Reshaping a nanobody against a fungal DUF952 protein

How does a small binder cover exposed aromatic rings while satisfying the polar groups around them? That is the problem posed by this site on a DUF952 domain-containing protein from Dikarya, where neighboring phenylalanines on a helix lie among loops bearing prolines and charged residues. The binder is a nanobody, with three variable loops (CDR1 to CDR3) on a framework. Every structure and outcome here reflects a computer model's picture of the interface, and none comes from an experiment.

Target sequence: MAEPDPLKPTYVYKLTPSTTPPPSPLPSILPVSPLDRSSGFIHLSTSLQVLNTLKFFFPSDPKVFVLRIPYSGDVEKNIRWEDPKAEVCGPRGGEGMFPHLYNGLKLGEDEVDSVRVLERDLDKEDGWEEALKNAEGWLVY

Starting nanobody: DVQLQESGGGLVQAGGSLRLSCAASGSVDSFWVMGWWRQAPGKEREFVARILIDGETALADSVKGRFTISIDSAENTLALQMNRLKPEDTAVYYCFAFGGNVYWGQGTQVTVSS

In silico complex, binder last:
């Protein structure tokens, strides 16, 4: 019988800039970012990876939208756990392994169960750390 | 393991220019993000500029229009061109790379005299 796998996340997350806010209500397919288009897969993060993504991809954004995606069903089936360049496949939840969704660049109301806005103080080095503190009950592994 | 080394810092008069470079032990084209942060005496480290693997750039408002970030694949370096320098740009400038892990350089001093 399978034991609970502590490396299996409950959710994975898509971060989008405030300049391309997700429509409310969500459409069946959101616009595809240039990075995702050029990669051929949707770049996602676990809850443990969100902070570095915020700090280094979104260092000058005052707010970022976070789309929470249940790690189950077709999403789970189509996720490969890869290094950032998608050159090496590794174990789920392994160090340096990121969830990449290979489903034909489809992300929308069928995949996303919740959307949250994170707002940070641009004048503080730890502004994203503070913003994540306010989301800690929602941002679950 | 990736090592980053900054160069090109120094003393310059206000209104002048400097070009910082960051050499990486691995390919500069292999990171999701590379960029620059800086820390002035007695202040927190602050974002300066970053460039994504697809070439998209972002700059802090305080340097927009004056600084340009680029990757030189032939030299395998990240560069920061700093024009119209002001005394408030005085800081240690740190190169960073993010590609799974975060890597930082040791920093290079830029001093802008009035």
């Amino acid at each position: 019988m399978a034991e609970p796998d502590p490396l299996k996340p409950t959710y994975v997350y898509k971060l989008t800039p405030s300049t391309t806010p997700p429509p409310s209500p969500l459409p069946s397919i959101l616009p595809v970012s240039p990075l995702d288009r050029s990669s051929g897969f949707i770049h996602l993060s676990t809850s443990l990876q969100v902070l570095n993504t915020l700090k280094f991809f979104f260092p000058s954004d005052p707010k970022v939208f976070v789309l929470r995606i249940p790690y189950s069903g077709d999403v789970e089936k189509n996720i490969r756990w890869e290094d950032p360049k998608a050159e090496v496949c590794g174990p789920r939840g392994g160090e340096g392994m990121f969830p990449h969704l290979y489903n034909g660049l489809k992300l929308g109301e069928d995949e996303v169960d919740s959307v949250r806005v994170l707002e940070r103080d641009l004048d503080k080095e730890d502004g994203w750390e503070e913003a994540l503190k306010n989301a800690e009950g929602w941002l679950v592994y | 393991d990736v090592q980053l080394q900054e160069s090109g810092g120094g003393l310059v008069q206000a209104g002048g220019s400097l070009r910082l470079s960051c050499a990486a032990s691995g390919s500069v084209d292999s990171f999701w993000v590379m960029g620059w942060w800086r820390q002035a005496p007695g202040k927190e480290r602050e974002f300066v500029a970053r460039i994504l693997i697809d070439g998209e750039t972002a700059l802090a408002d305080s340097v927009k229009g004056r600084f340009t970030i680029s990757i030189d694949s032939a030299e395998n370096t990240l560069a920061l061109q700093m024009n119209r320098l002001k005394p408030e740009d005085t800081a240690v400038y740190y190169c960073f790379a993010f590609g799974g892990n975060v890597y930082w350089g040791q920093g290079t001093q830029v001093t802008v005299s009035s």

Residues are numbered sequentially along each chain, with no antibody numbering scheme. Mutations are always in the nanobody, and each step is compared with the parent sequence, the best design so far.

Step 1. The mutations p.Leu59His, p.Phe98Thr, p.Asn101Asp and p.Val102Ile arrive together. In CDR3, Phe98 rests against target Asn52, Phe56 and Phe57, and Val102 against Phe56; Leu59 and Asn101 only graze target Ser60 and Glu95, respectively. Predicted affinity is far lower, and the parent stays. No reliable pose emerges. Losing the ring at 98 is a plausible cause, though any of the four changes could contribute.

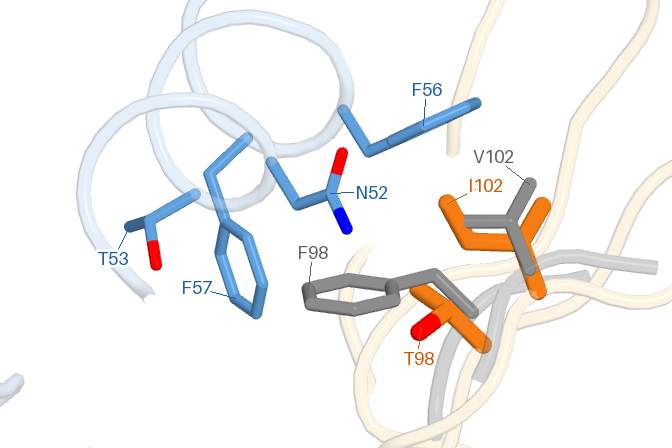
Mutations p.Phe98Thr and p.Val102Ile near target Asn52, Phe56 and Phe57, with old side chains gray, new ones orange and target residues blue. These views use one predicted model apiece and draw its polar contacts as dashes; some don't hold up in repeat predictions, and the text doesn't count them.

Step 2. On its own, p.Leu59Thr replaces the CDR2 leucine that brushes target Ser60. Predicted affinity is essentially unchanged, so the parent is kept. Threonine makes the same glancing contact, suggesting that this position contributes little.

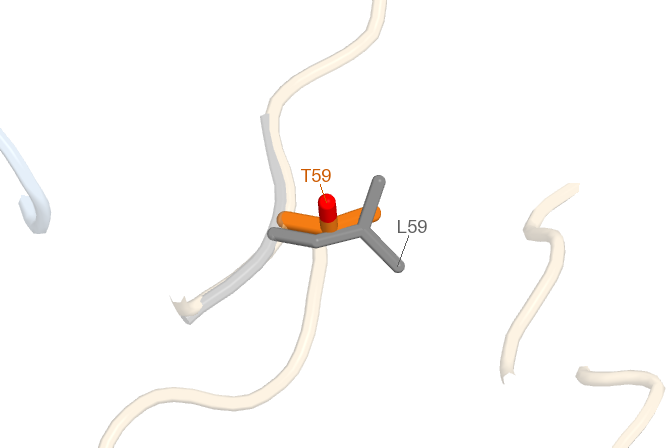
Mutation p.Leu59Thr, with no target residue close enough to be drawn.

Step 3. In CDR2, p.Arg50Tyr replaces an arginine that hydrogen-bonds to the backbone of target Phe57 and lies against Pro59. The variant has far lower predicted affinity and is dropped. The model cannot place it with confidence. A rigid phenol probably cannot reproduce the reach and hydrogen-bonding geometry of arginine.

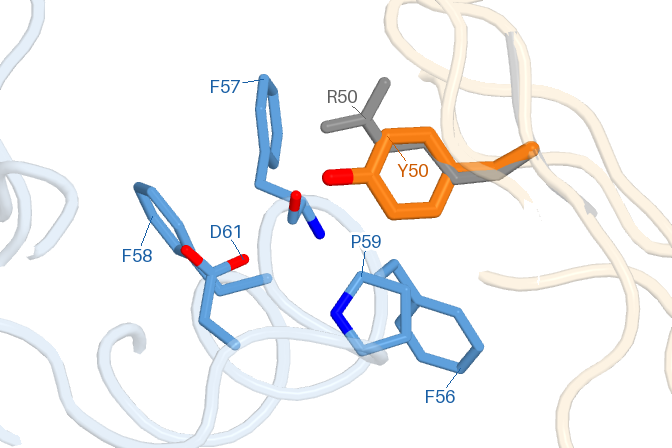
Mutation p.Arg50Tyr laid onto the parent's pose, near target Phe56, Phe57 and Pro59.

Step 4. With p.Asp54Asn, an amide replaces a CDR2 carboxylate that skims target Pro34 and Leu35. Predicted affinity is higher, and this becomes the parent sequence. Asn54 settles against Leu35, while binder Glu56 meets target Pro34 and binder Arg45 gains a salt bridge to target Glu125. A neutral group is likely easier than a charge to shield from water beside these nonpolar residues.

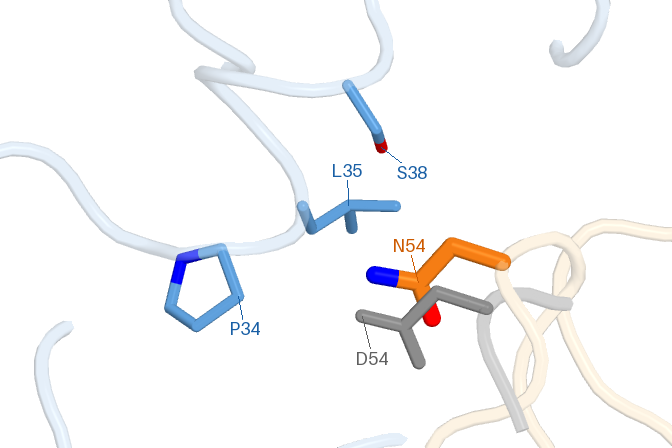
Mutation p.Asp54Asn beside target Pro34, Leu35 and Ser38.

Step 5. Next, p.Arg50Leu puts a hydrocarbon in place of the arginine that touches target Pro59 and bonds to the Phe57 backbone. The result is far lower predicted affinity, and Arg50 stays. Again there is no dependable pose. Leucine is shorter and has no side-chain donor, which supports the idea that the hydrogen bond matters.

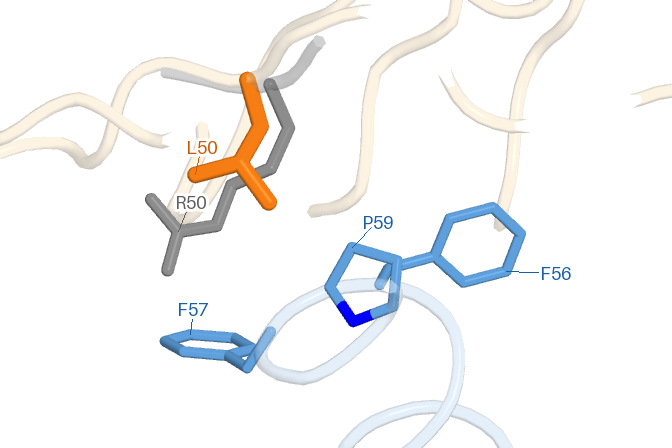
Mutation p.Arg50Leu near target Phe56, Phe57 and Pro59.

Step 6. The mutation p.Ala58Pro alters a CDR2 residue in faint contact with target Ser60. Predicted affinity comes out far lower, and the change is discarded. Pro58 makes no consistent contact. Some contacts appear elsewhere, but binder Arg45 loses its bonds to target Glu125, and binder Phe47 leaves Ser60. Proline restricts the backbone and removes an amide hydrogen, so it may shift the neighboring framework.

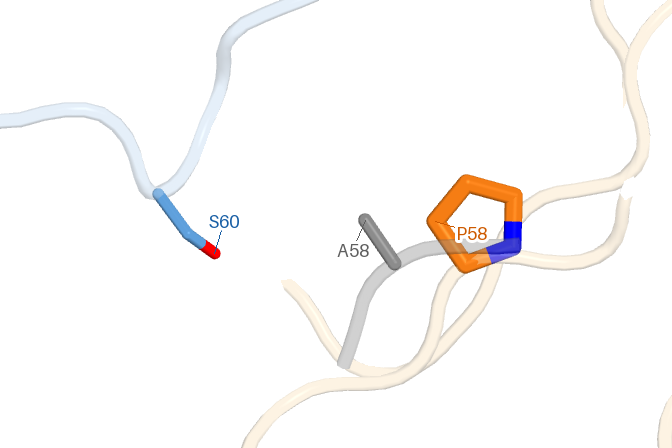
Mutation p.Ala58Pro near target Ser60.

Step 7. This variant combines p.Asn54Thr, p.Phe98Leu and p.Gly99Leu. Asn54 lies on target Leu35, binder Phe98 on Asn52, Phe56 and Phe57, and Gly99 just reaches Pro84. Against the parent, which is retained, predicted affinity is far lower. Leu99 packs against Pro84 and binder Asn101 bonds to target Glu95, but Leu98 misses Phe57 and Thr54 hardly reaches Leu35. The lost packing may outweigh the gains, though no single mutation can be blamed.

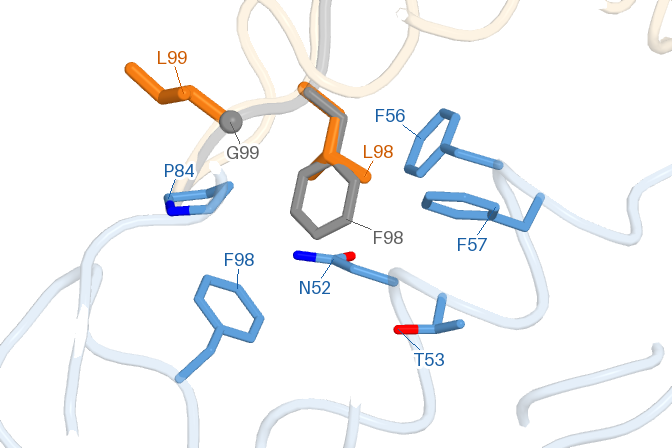
Mutations p.Phe98Leu and p.Gly99Leu among target Asn52, Phe56, Phe57 and Pro84.

Step 8. Here p.Ser30Glu joins p.Asn54Asp and p.Glu56Tyr. Ser30 in CDR1 grazes target Lys85, while binder Asn54 and Glu56 cover Leu35 and Pro34. Predicted affinity ends up far lower, leaving the parent in place. Glu30 forms no salt bridge, Tyr56 keeps the Pro34 contact, and Asp54 loosens from Leu35. Undoing step 4 probably accounts for part of the loss; the contacts do not explain its full size.

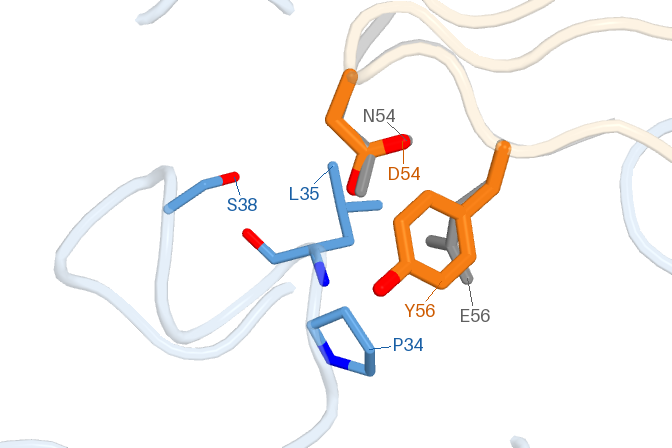
Mutations p.Asn54Asp and p.Glu56Tyr beside target Pro34, Leu35 and Ser38.

Step 9. The mutations are p.Ile53Leu, p.Gly99Asp and p.Val102Ala, at residues that respectively lean on target Lys85, brush Pro84 and pack against Phe56. With these, predicted affinity is lower, and the parent stands. Asp99 forms a salt bridge with Lys85 and Ala102 still touches Phe56, but Leu53 merely grazes Leu35, and binder Glu44 and Arg45 lose hydrogen bonds to target Glu125. An exposed salt bridge may not repay those losses.

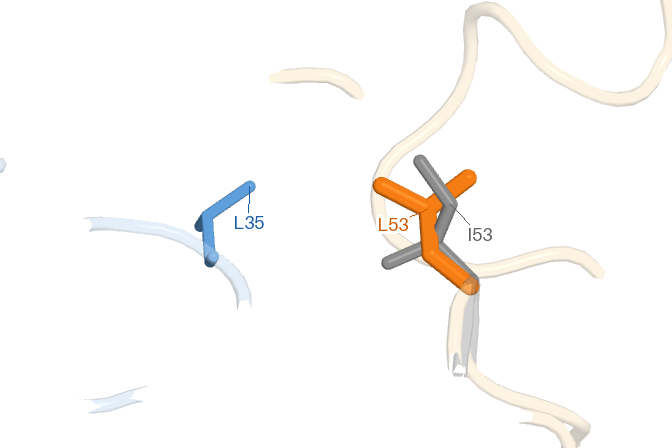
Mutation p.Ile53Leu near target Leu35, with the old binder laid onto the new pose.

Step 10. Now p.Trp32Met, p.Arg50Val and p.Leu52Val change three residues that all touch target Phe57. Trp32 in CDR1 also contacts target His43, Pro84 and Phe98, and hydrogen-bonds to the Pro84 backbone. Far lower predicted affinity rules out the set. No credible pose is found. Given steps 3 and 5, removing Arg50 could be enough, so this says little about the other two positions.

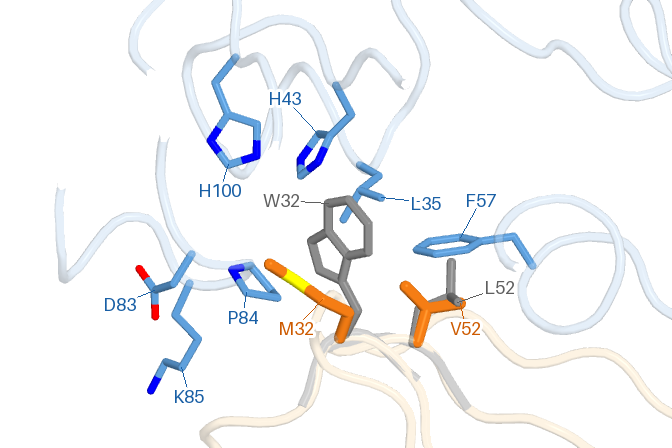
Mutations p.Trp32Met and p.Leu52Val laid onto the parent's pose, near target His43, Phe57 and Pro84.

Step 11. This step brings p.Leu52Ile, p.Phe96His and p.Phe98Tyr. Leu52 touches target Phe57, Phe96 touches Phe56, and binder Phe98 spans both rings and Asn52. The combination gives higher predicted affinity and becomes the parent sequence. All those contacts survive, and Tyr98 also reaches target Phe98. Binder Trp32 adds target His100 and binder Trp37 adds Phe56, although Arg45 loses its backbone bond to Glu125. Wider coverage of the aromatic patch may explain the gain, which belongs to the set as a whole.

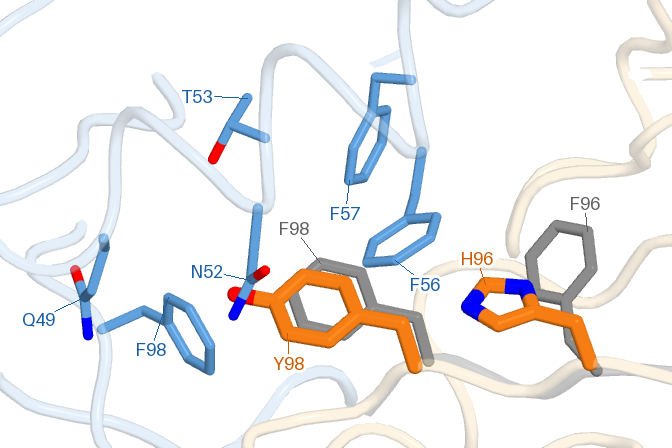
Mutations p.Phe98Tyr and p.Phe96His near target Asn52, Phe56, Phe57 and Phe98.

Step 12. With p.Ile52Thr, a smaller, polar residue replaces the isoleucine on target Phe57. Predicted affinity is far lower, so Ile52 remains. Thr52 still touches the ring, but binder Tyr98 loses Phe57, Trp32 loses His100 and Phe47 loses Ser60. A larger nonpolar side chain here seems to support the surrounding packing.

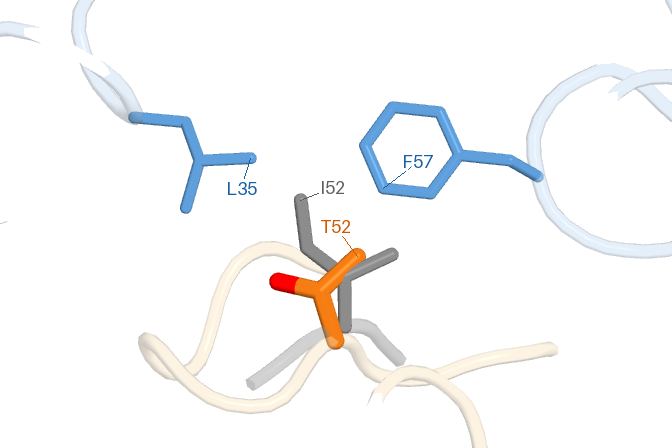
Mutation p.Ile52Thr near target Leu35 and Phe57.

Step 13. The single mutation p.Tyr98Leu removes the ring that contacts target Asn52, Phe56, Phe57 and Phe98. This leads to lower predicted affinity and is not carried forward. Leu98 keeps only Asn52 and Phe56, as in step 7. Leucine is hydrophobic but apparently lacks the length and flat face to span the patch.

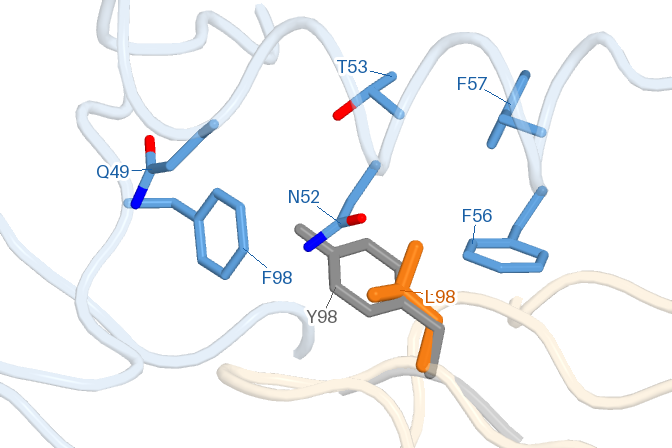
Mutation p.Tyr98Leu among target Asn52, Phe56, Phe57 and Phe98.

Step 14. Together, p.Ser30Trp, p.Trp32Ser and p.Ile53Asp rework CDR1 and CDR2. Ser30 grazes target Pro84 and Lys85, Ile53 packs against both, and Trp32 contacts target His43, Phe57, Pro84, Phe98 and His100. Predicted affinity is far lower than for the parent, which is kept. The nanobody adopts a different pose, with Trp30 on target Pro34, Leu35 and Ser38, Ser32 on Pro17, and Asp53 bonded to Thr19. These contacts appear to be a poor substitute for the original fit.

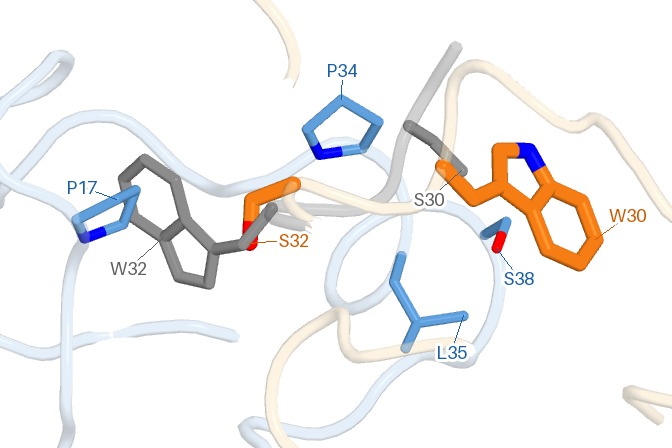
Mutations p.Trp32Ser and p.Ser30Trp near target Pro17, Pro34, Leu35 and Ser38, with the old binder laid onto the new pose.

Step 15. In p.Tyr98Lys, a flexible cation replaces the tyrosine lying against target Asn52 and the three phenylalanines. The change yields far lower predicted affinity and is set aside. No convincing pose remains. Lysine probably both forfeits ring packing and brings a charge into a largely nonpolar spot.

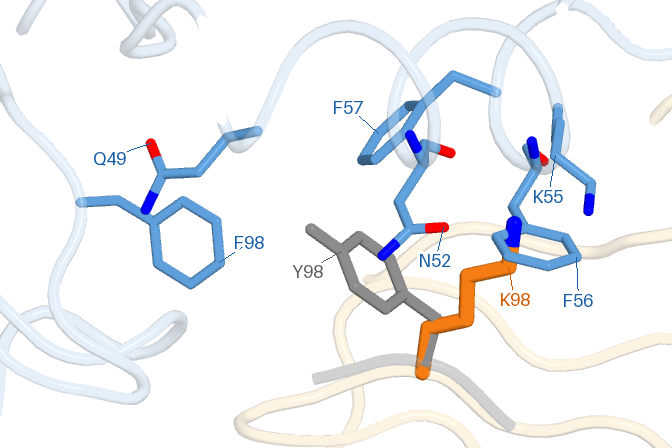
Mutation p.Tyr98Lys laid onto the parent's pose, near target Asn52, Lys55, Phe56, Phe57 and Phe98.

Step 16. This variant carries p.Trp32Gln, p.Ile52Leu, p.His96Phe and p.Gly100Arg. Trp32 makes the broad contacts described in step 14, Ile52 and His96 touch target Phe57 and Phe56, and Gly100 skims target Gly96 and Phe98. Predicted affinity is higher, and all four mutations are kept. Gln32 holds only Phe57 and Pro84, while the restored Leu52 and Phe96 keep their rings. Arg100 lies along target Asp83, Gly96 and Met97, and binder Arg45 regains its backbone bond to Glu125. Arginine's added reach may offset the smaller residue at 32, but neither change is tested alone.

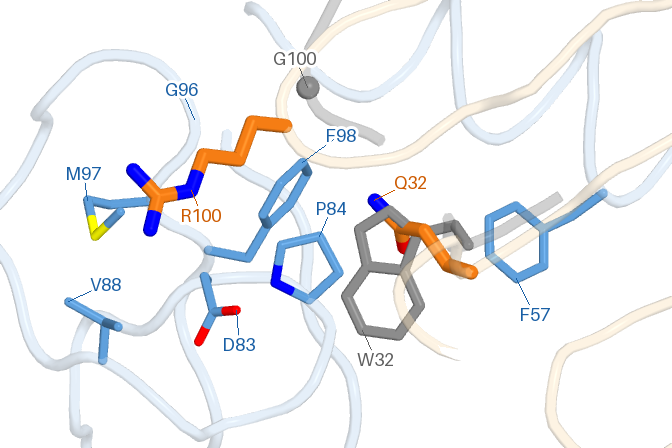
Mutations p.Trp32Gln and p.Gly100Arg near target Phe57, Asp83, Pro84, Gly96 and Met97.

The design from step 16 is the best overall, with a confidently modelled interface and far higher predicted affinity than the start. Its net mutations are p.Trp32Gln, p.Asp54Asn, p.Phe98Tyr and p.Gly100Arg.

Final nanobody: DVQLQESGGGLVQAGGSLRLSCAASGSVDSFQVMGWWRQAPGKEREFVARILINGETALADSVKGRFTISIDSAENTLALQMNRLKPEDTAVYYCFAYGRNVYWGQGTQVTVSS

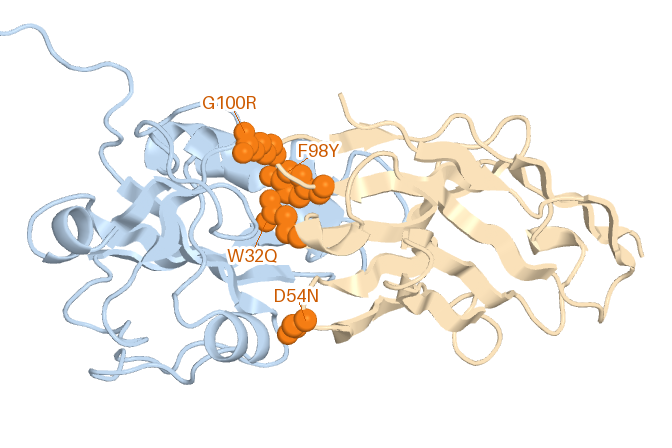
The final complex, with the target pale blue, the binder pale orange and side chains that differ from the start as orange spheres.

The predictions favor a binder that surrounds target Phe56 and Phe57. They prefer an aromatic ring at binder position 98, leucine or isoleucine at 52, and Arg50 to hydrogen-bond to the Phe57 backbone. Binder Val33, Phe96, Val102 and Trp104 complete the cover, with histidine also accommodated at 96.

Around this center, they favor neutral Asn54 against target Leu35 and the retention of framework contacts, from Glu44 and Arg45 to target Glu125 and from Phe47 to Pro59 and Ser60. Position 32 need not be aromatic, at least when glutamine there accompanies Arg100, and position 59 accepts leucine or threonine. The changes to avoid, by these predictions, are replacing Arg50, removing the ring at 98, and placing threonine at 52, aspartate at 54 or proline at 58.